The target is a YmaF family protein from a Bacillota bacterium, and the sequence used here may be just one domain of it. Its binding site is a patch of strands bordered by loops.

Target sequence: MREKYTKHVHAYGTRVSFVRDHDHLMLGVSGTPRPLSGNDHDHMISGRTTFDAGHFHTYSVSTGPSVRIWHTQHIHYYEGETDVALEHKHSFADNTERAPYDTSPYDTSYD

The binder is a helical miniprotein of 86 residues, with this starting sequence: QELLYEAFRLFLLAVLRFSKSPDVSRDDILDIFEAFKAFIDEFDDDDEEAEEFRELVEAILDAVESGGDWVEEAENFFESFLEKLR

Modelled complex:
Amino acid sequence: MREKYTKHVHAYGTRVSFVRDHDHLMLGVSGTPRPLSGNDHDHMISGRTTFDAGHFHTYSVSTGPSVRIWHTQHIHYYEGETDVALEHKHSFADNTERAPYDTSPYDTSYD
Amino acid sequence: QELLYEAFRLFLLAVLRFSKSPDVSRDDILDIFEAFKAFIDEFDDDDEEAEEFRELVEAILDAVESGGDWVEEAENFFESFLEKLR
């Protein structure tokens, strides 16, 4: 019935690795869904960290595929490293915040 | 509709939780809501649900820029919104 990709986004928030006696938060909103095979999707997570210790870093990564965490909600894993700023970088790994499972296209597709 | 309301509710709860961290600046909050506003702007202008959330985001941005209590404004909207769903 619905053939269009359903729009949604995820909030995300994580603390990057502790390096050189400081860390930052990564906070933001993902991009909209990007199609993967098997009627799945991922998102881009990009932006800048909080300003801590006199600087910030930028980041840009793709999430993994959707992971259903209950009947109606899903998350995405993401990991990576920030850009280098002030001769260092930080690593991160976390899951996005939840978003509602869009329109059961998976359930409809598999019946 | 229900999916958009639930998505926005989950988003607001996440941002409110993040904003309680002492490391989060007003500029960080501005960036998050500007990005969310860009997403809402992809919805049709006559989508009443999206328009309600667009208006909230604009009010939050105005409060942040003026040094106001944007967290209280978001919490008040959220409570009023929940009353409408009951």

The binder's first two helices lie across the target's strand residues V9 to V29, reaching the loops around K7 and from E97 to P100. All structures and binding outcomes here are computed, and none is measured. Each round mutates the parent, the best binder so far.

Round 1 changes A to F at position 14 and E to V at position 42. The small A14 rests against target E97, while E42 grazes target K7 and T32. The variant is predicted to bind far worse. No reliable complex emerges, so its contacts are unknown, but a phenyl ring may not fit where a methyl group sits.

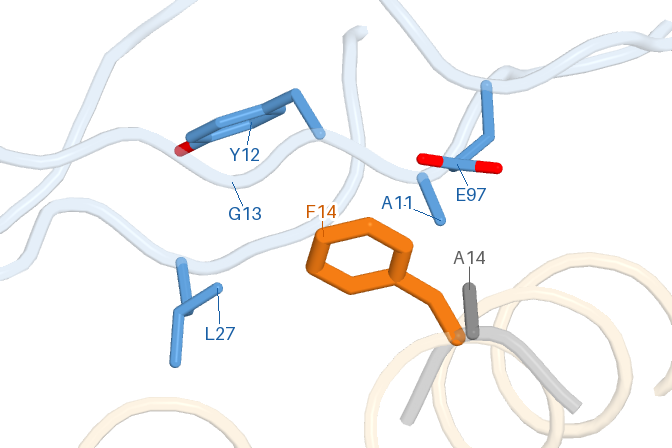
A to F at position 14 near target Y12, G13 and E97, with the old side chain gray, the new one orange and target residues blue. Only one of the repeated predictions is pictured each time, with dashes for its possible hydrogen bonds; the text follows the consensus of the predictions, so the two can differ.

Round 2 changes E to L at position 6 and D to T at position 28. E6 hydrogen-bonds to target Q73 and touches P100, and D28 meets target T50. Upon mutation, the modelled complex forms far less readily, with no dependable arrangement. Leucine cannot make that hydrogen bond, though either mutation could be responsible.

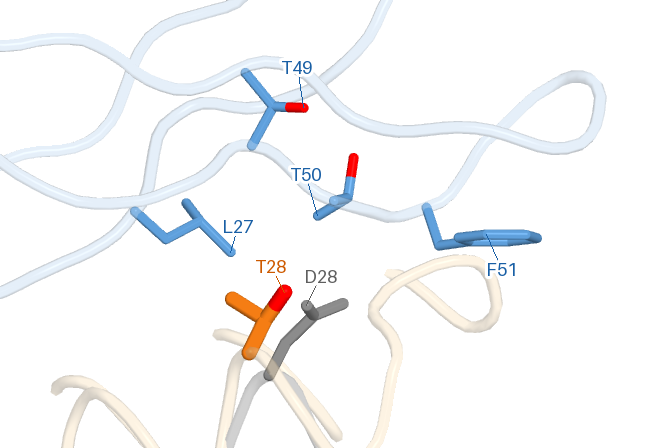
D to T at position 28 near target L27 and T50, with the variant overlaid on the parent complex.

Round 3 changes A to Y at position 14, beside target E97, and A to V at position 35, which touches target V29. With these mutations, the target is expected to find the binder a far looser partner. Its placement is uncertain. Both mutations enlarge an alanine at the interface, so crowding is plausible.

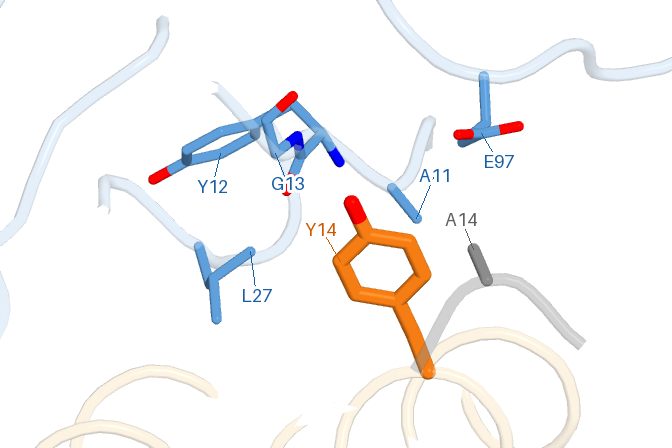
A to Y at position 14 near target Y12, G13 and E97.

Round 4 changes F to M at position 18 and F to V at position 36. F18 lies against target Y12, G13, L27 and E97, and F36 against target V9 and V29. Predicted binding drops sharply, and the binder finds no clear position. Both replacements are hydrophobic, but they probably cover less of the strands than the flat rings do.

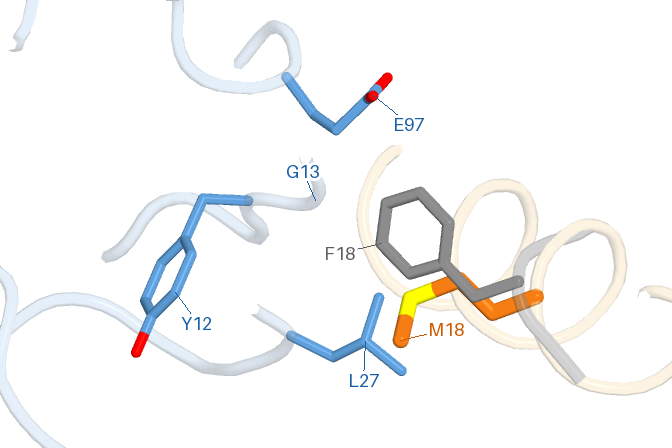
F to M at position 18 near target Y12, G13, L27 and E97, overlaid on the parent complex.

Round 5 changes F to Y at position 18, the ring over target G13 and L27, and D to P at position 27, which has no lasting target contact. This variant is a far weaker predicted binder than the parent, without a trustworthy complex. The added hydroxyl may fit poorly, or proline, which lacks a backbone NH, may disturb the second helix.

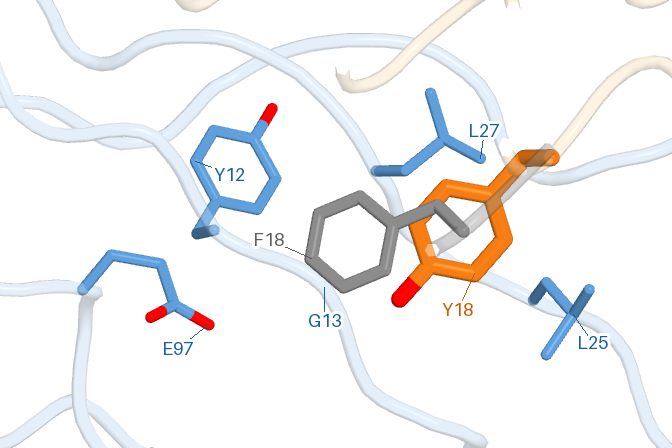
F to Y at position 18 near target Y12, G13, L25, L27 and E97.

Round 6 changes A to Y at position 35 and F to A at position 39. A35 touches target V29, while F39 spans target K7, H8, V9 and T32. The variant is predicted to bind far worse, and its docking is unresolved. A ring added one helical turn earlier apparently cannot replace the one removed, and may itself get in the way.

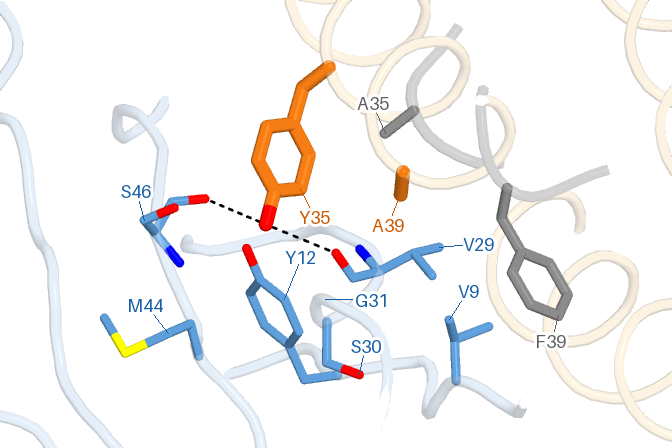
A to Y at position 35 and F to A at position 39 near target V9, V29 and G31.

Round 7 changes F to I at position 39 and E to N at position 42, where both old residues reach target K7 and T32. Upon mutation, the computed complex forms far less readily and has no well-defined geometry. Branched isoleucine may lack the ring's reach, although the asparagine could also contribute.

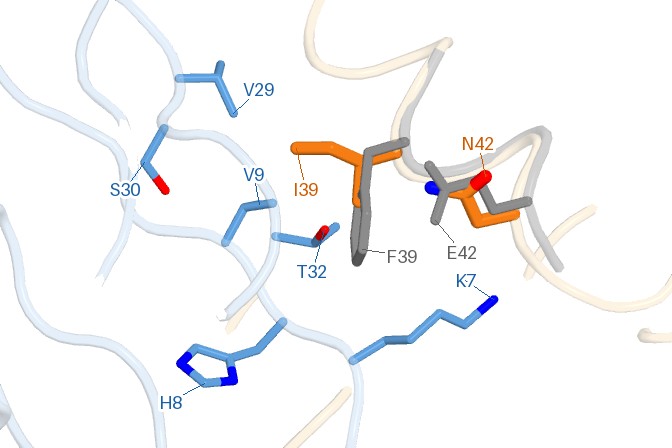
F to I at position 39 and E to N at position 42 near target K7, V9 and T32, overlaid on the parent complex.

Round 8 changes L to F at position 10 and I to M at position 29. L10 leans on target R98 and A99, while I29 makes no steady target contact. The target is expected to find this a far looser partner, with no reliable fit. The ring may crowd the target loop, or methionine may alter the binder's own packing.

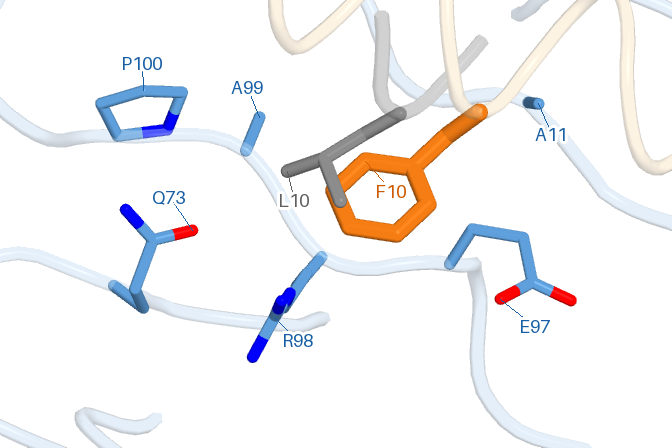
L to F at position 10 near target Q73, R98, A99 and P100.

Round 9 changes V to A at position 24, which touches target L27, and F to H at position 39, beside target H8 and V9. Modelled binding falls steeply, leaving the binder's position in doubt. Histidine keeps a ring but is more polar, and alanine is shorter than valine, so both may weaken hydrophobic contact.

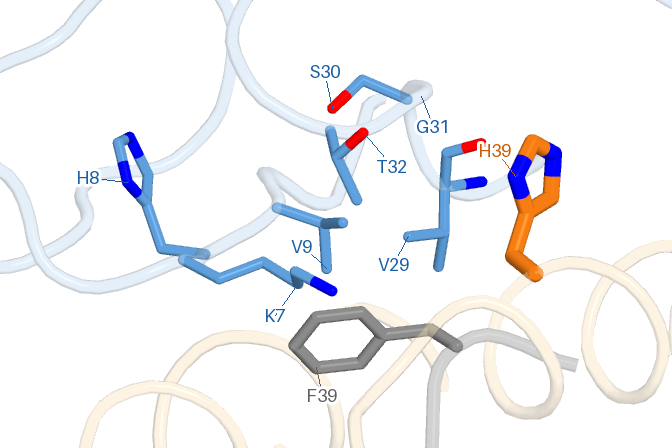
F to H at position 39 near target K7, H8, V9 and T32.

Round 10 changes F to L at position 18, over target G13 and L27, and E to I at position 42, at the fringe by target K7. The variant is a far weaker predicted binder, and no convincing complex appears. Glycine has no side chain, so G13 may leave a flat spot that a ring covers better than leucine.

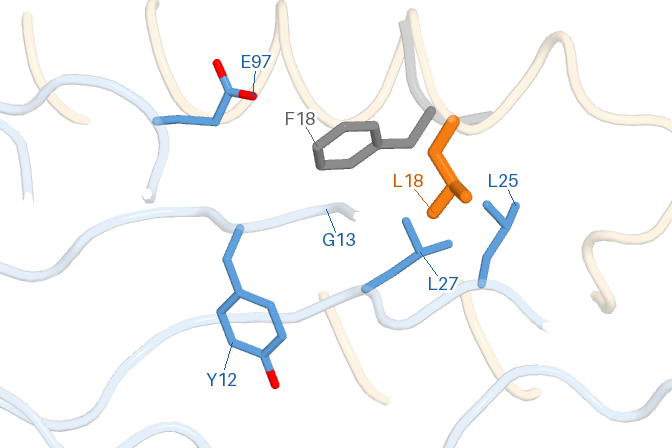
F to L at position 18 near target Y12, G13 and L27, overlaid on the parent complex.

Round 11 changes A to V at position 7 and D to E at position 31. A7 touches target P100, and D31 forms a salt bridge with target R48. The variant is predicted to bind far worse, with no settled placement. Valine's branch may fit badly, or the longer acid may be misaligned with R48.

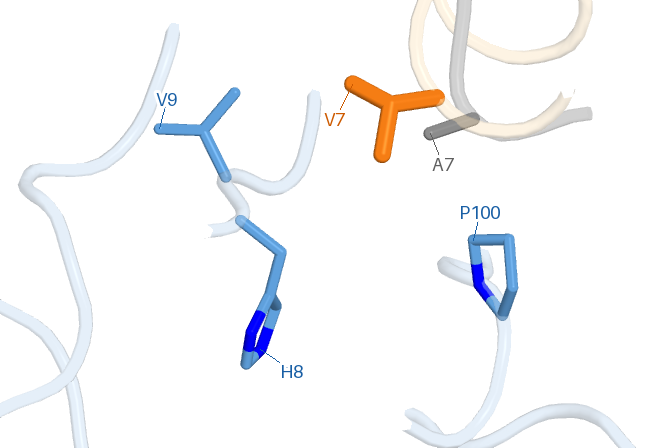
A to V at position 7 near target H8, V9 and P100, overlaid on the parent complex.

Round 12 changes D to W at position 28, next to target T50, and A to W at position 35, next to target V29. Upon mutation, the modelled complex forms far less readily. W28 contacts target L27 and T50, but W35 only brushes target R48, and the binder shifts. Despite new contacts elsewhere, its L10 leaves target R98 and A99, and its F11 leaves target A11. The bulky rings seem to push the binder out of place.

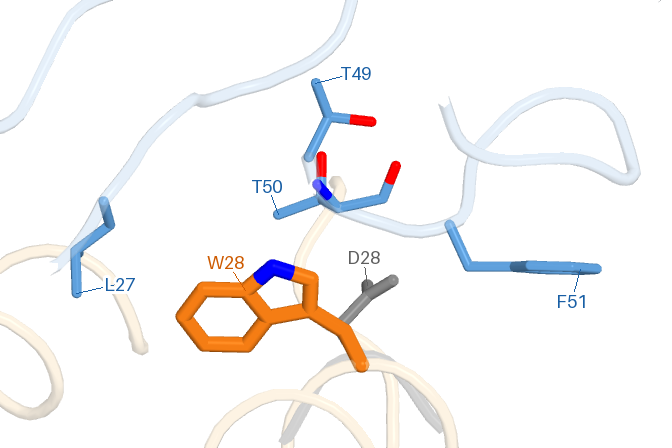
D to W at position 28 near target L27 and T50, with the parent overlaid on the variant complex.

Round 13 changes A to N at position 7, by target P100, and D to N at position 28, by target T50. The target is expected to find this a far tighter partner, and it becomes the parent. N7 keeps P100, adds target H8 and hydrogen-bonds to the backbone of target V9. N28 now meets target L27, while binder F11 loses target A11. The new hydrogen bond may anchor the first helix, and a neutral amide may suit L27 better than an acid, but their shares cannot be separated.

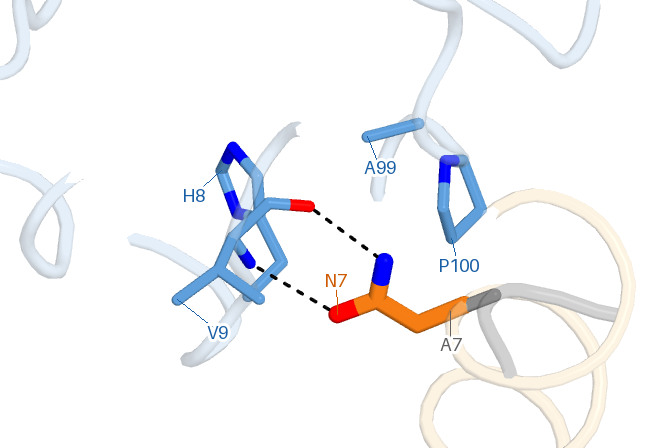
A to N at position 7 near target H8, V9, A99 and P100.

Round 14 changes F to N at position 18 and E to W at position 42. In the new parent, F18 covers target A11, Y12, G13, L27 and E97, and E42 skims target K7 and T32. Predicted binding drops. N18 retains only L27. W42 contacts target K7, T32 and P33 and makes a backbone hydrogen bond to K7, while binder D23 and N28 engage target T50. These peripheral gains apparently cannot make up for the lost ring.

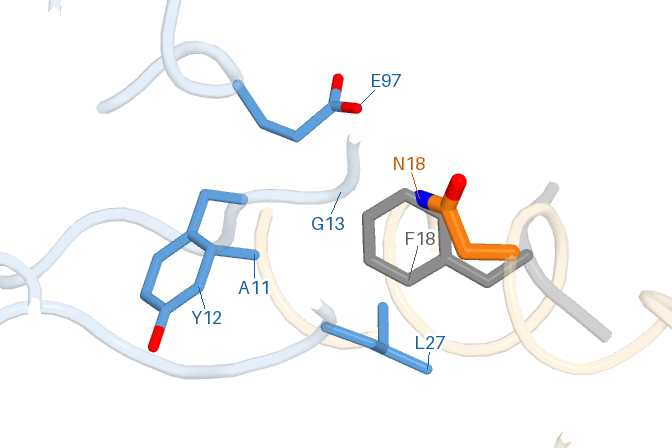
F to N at position 18 near target A11, Y12, G13, L27 and E97.

Round 15 changes L to E at position 10 and I to V at position 32. L10 touches target Q73, R98 and A99, and I32 touches target L27. The variant is about equal to the parent in predicted binding and is not carried forward. E10 gives up A99 but keeps Q73 and forms a salt bridge with R98, and V32 still reaches L27. The charge pairing may offset the lost hydrophobic contact.

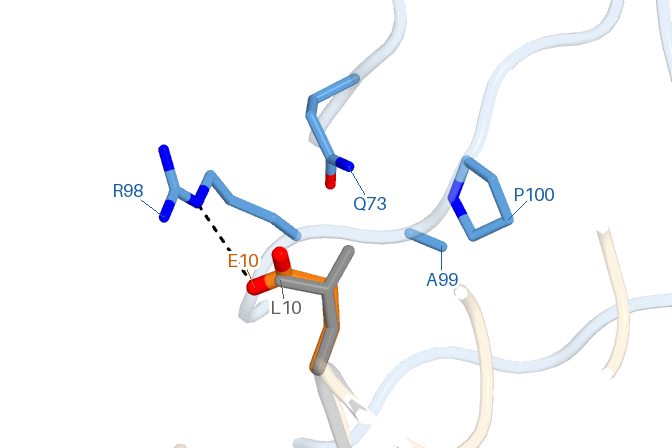
L to E at position 10 near target Q73, R98, A99 and P100.

Round 16 changes L to A at position 3 and F to L at position 39. L3 lies against target T6, P100, Y101 and D102, and F39 against target K7, H8, V9 and T32. The variant is predicted to bind worse. A3 only grazes P100, and L39 meets target V29 and G31 instead of the ring's partners. Some strand contacts are gained, but a weaker hold on the bordering loops probably outweighs them.

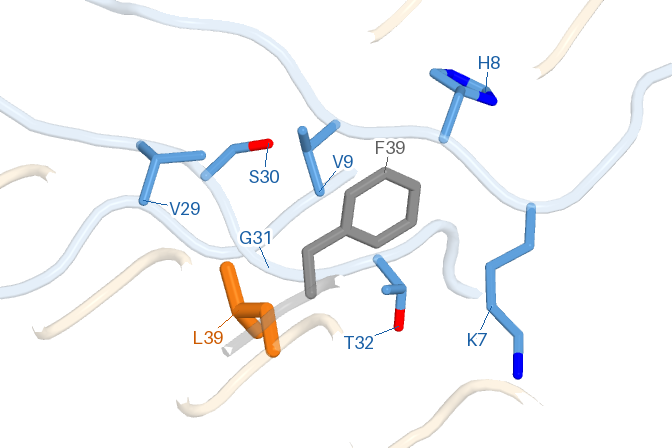
F to L at position 39 near target K7, H8, V9, V29, G31 and T32.

Round 17 changes E to R at position 65 and A to M at position 74, in the third and fourth helices. Neither old residue has a steady target contact. Upon mutation, the computed complex forms more readily, and the variant becomes the parent. R65 and M74 also stay off the target, so contacts do not explain the gain. An effect on the binder's fold or overall charge is possible.

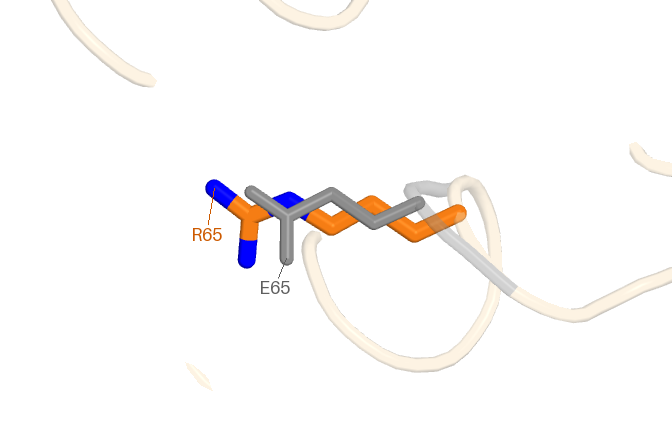
E to R at position 65, with no target residue close enough to be drawn.

Round 18 changes A to R at position 14, against target E97, and I to T at position 32, against target L27. The target is expected to find this a far looser partner. R14 touches target A11, hydrogen-bonds to the G13 backbone and forms a salt bridge with E97, while T32 trades L27 for G28. However, binder L10 loses target Q73 and A99, binder F18 loses target A11, and binder D23 gains target T50 but nears the like charge of D52. Arginine may displace its neighbors, and polar threonine may suit the L27 patch poorly.

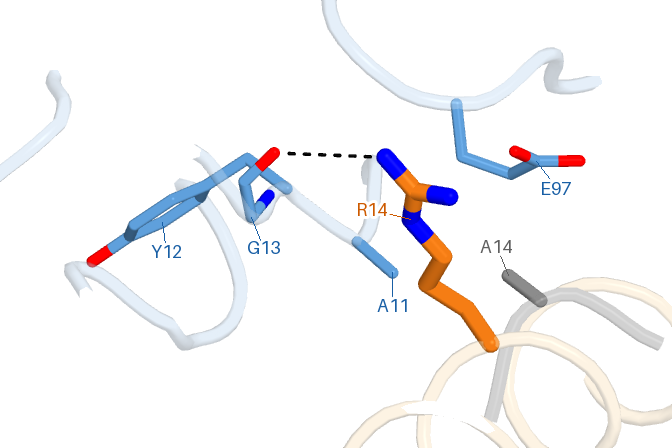
A to R at position 14 near target A11, Y12, G13 and E97.

The best design is the variant from round 17, carrying N7, N28, R65 and M74. It is predicted to bind far better than the starting design, and its interface is modelled with confidence.

Final sequence: QELLYENFRLFLLAVLRFSKSPDVSRDNILDIFEAFKAFIDEFDDDDEEAEEFRELVEAILDAVRSGGDWVEEMENFFESFLEKLR

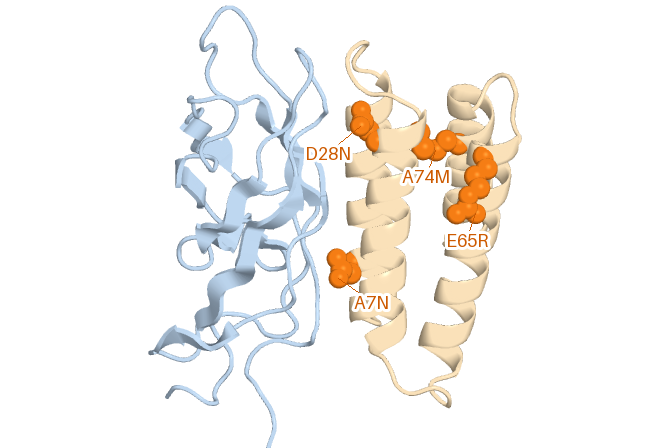
The final complex, with the target pale blue, the binder pale orange and side chains that differ from the start shown as orange spheres.

For this target, the predictions favor phenylalanine at binder position 18, over target A11 to G13 and L27, and at position 39, against target K7 to V9 and T32. Every variant that replaces either ring fares worse, although each carries a second mutation. The pair N7 and N28 is strongly favored, placing one amide at the target's V9 backbone and the other beside its L27. R65 and M74 help as a pair, for reasons that remain unclear.

The favored interface also keeps hydrophobic side chains at binder positions 3, 11, 24, 32 and 36, with salt bridges from binder R17 to target E97 and from binder D23 to target R15. Leucine at position 10 with isoleucine at 32 does about as well as glutamate with valine. The predictions argue against enlarging the alanines at positions 14 and 35, and against adding contacts at the cost of those the binder already makes across the strands and their bordering loops.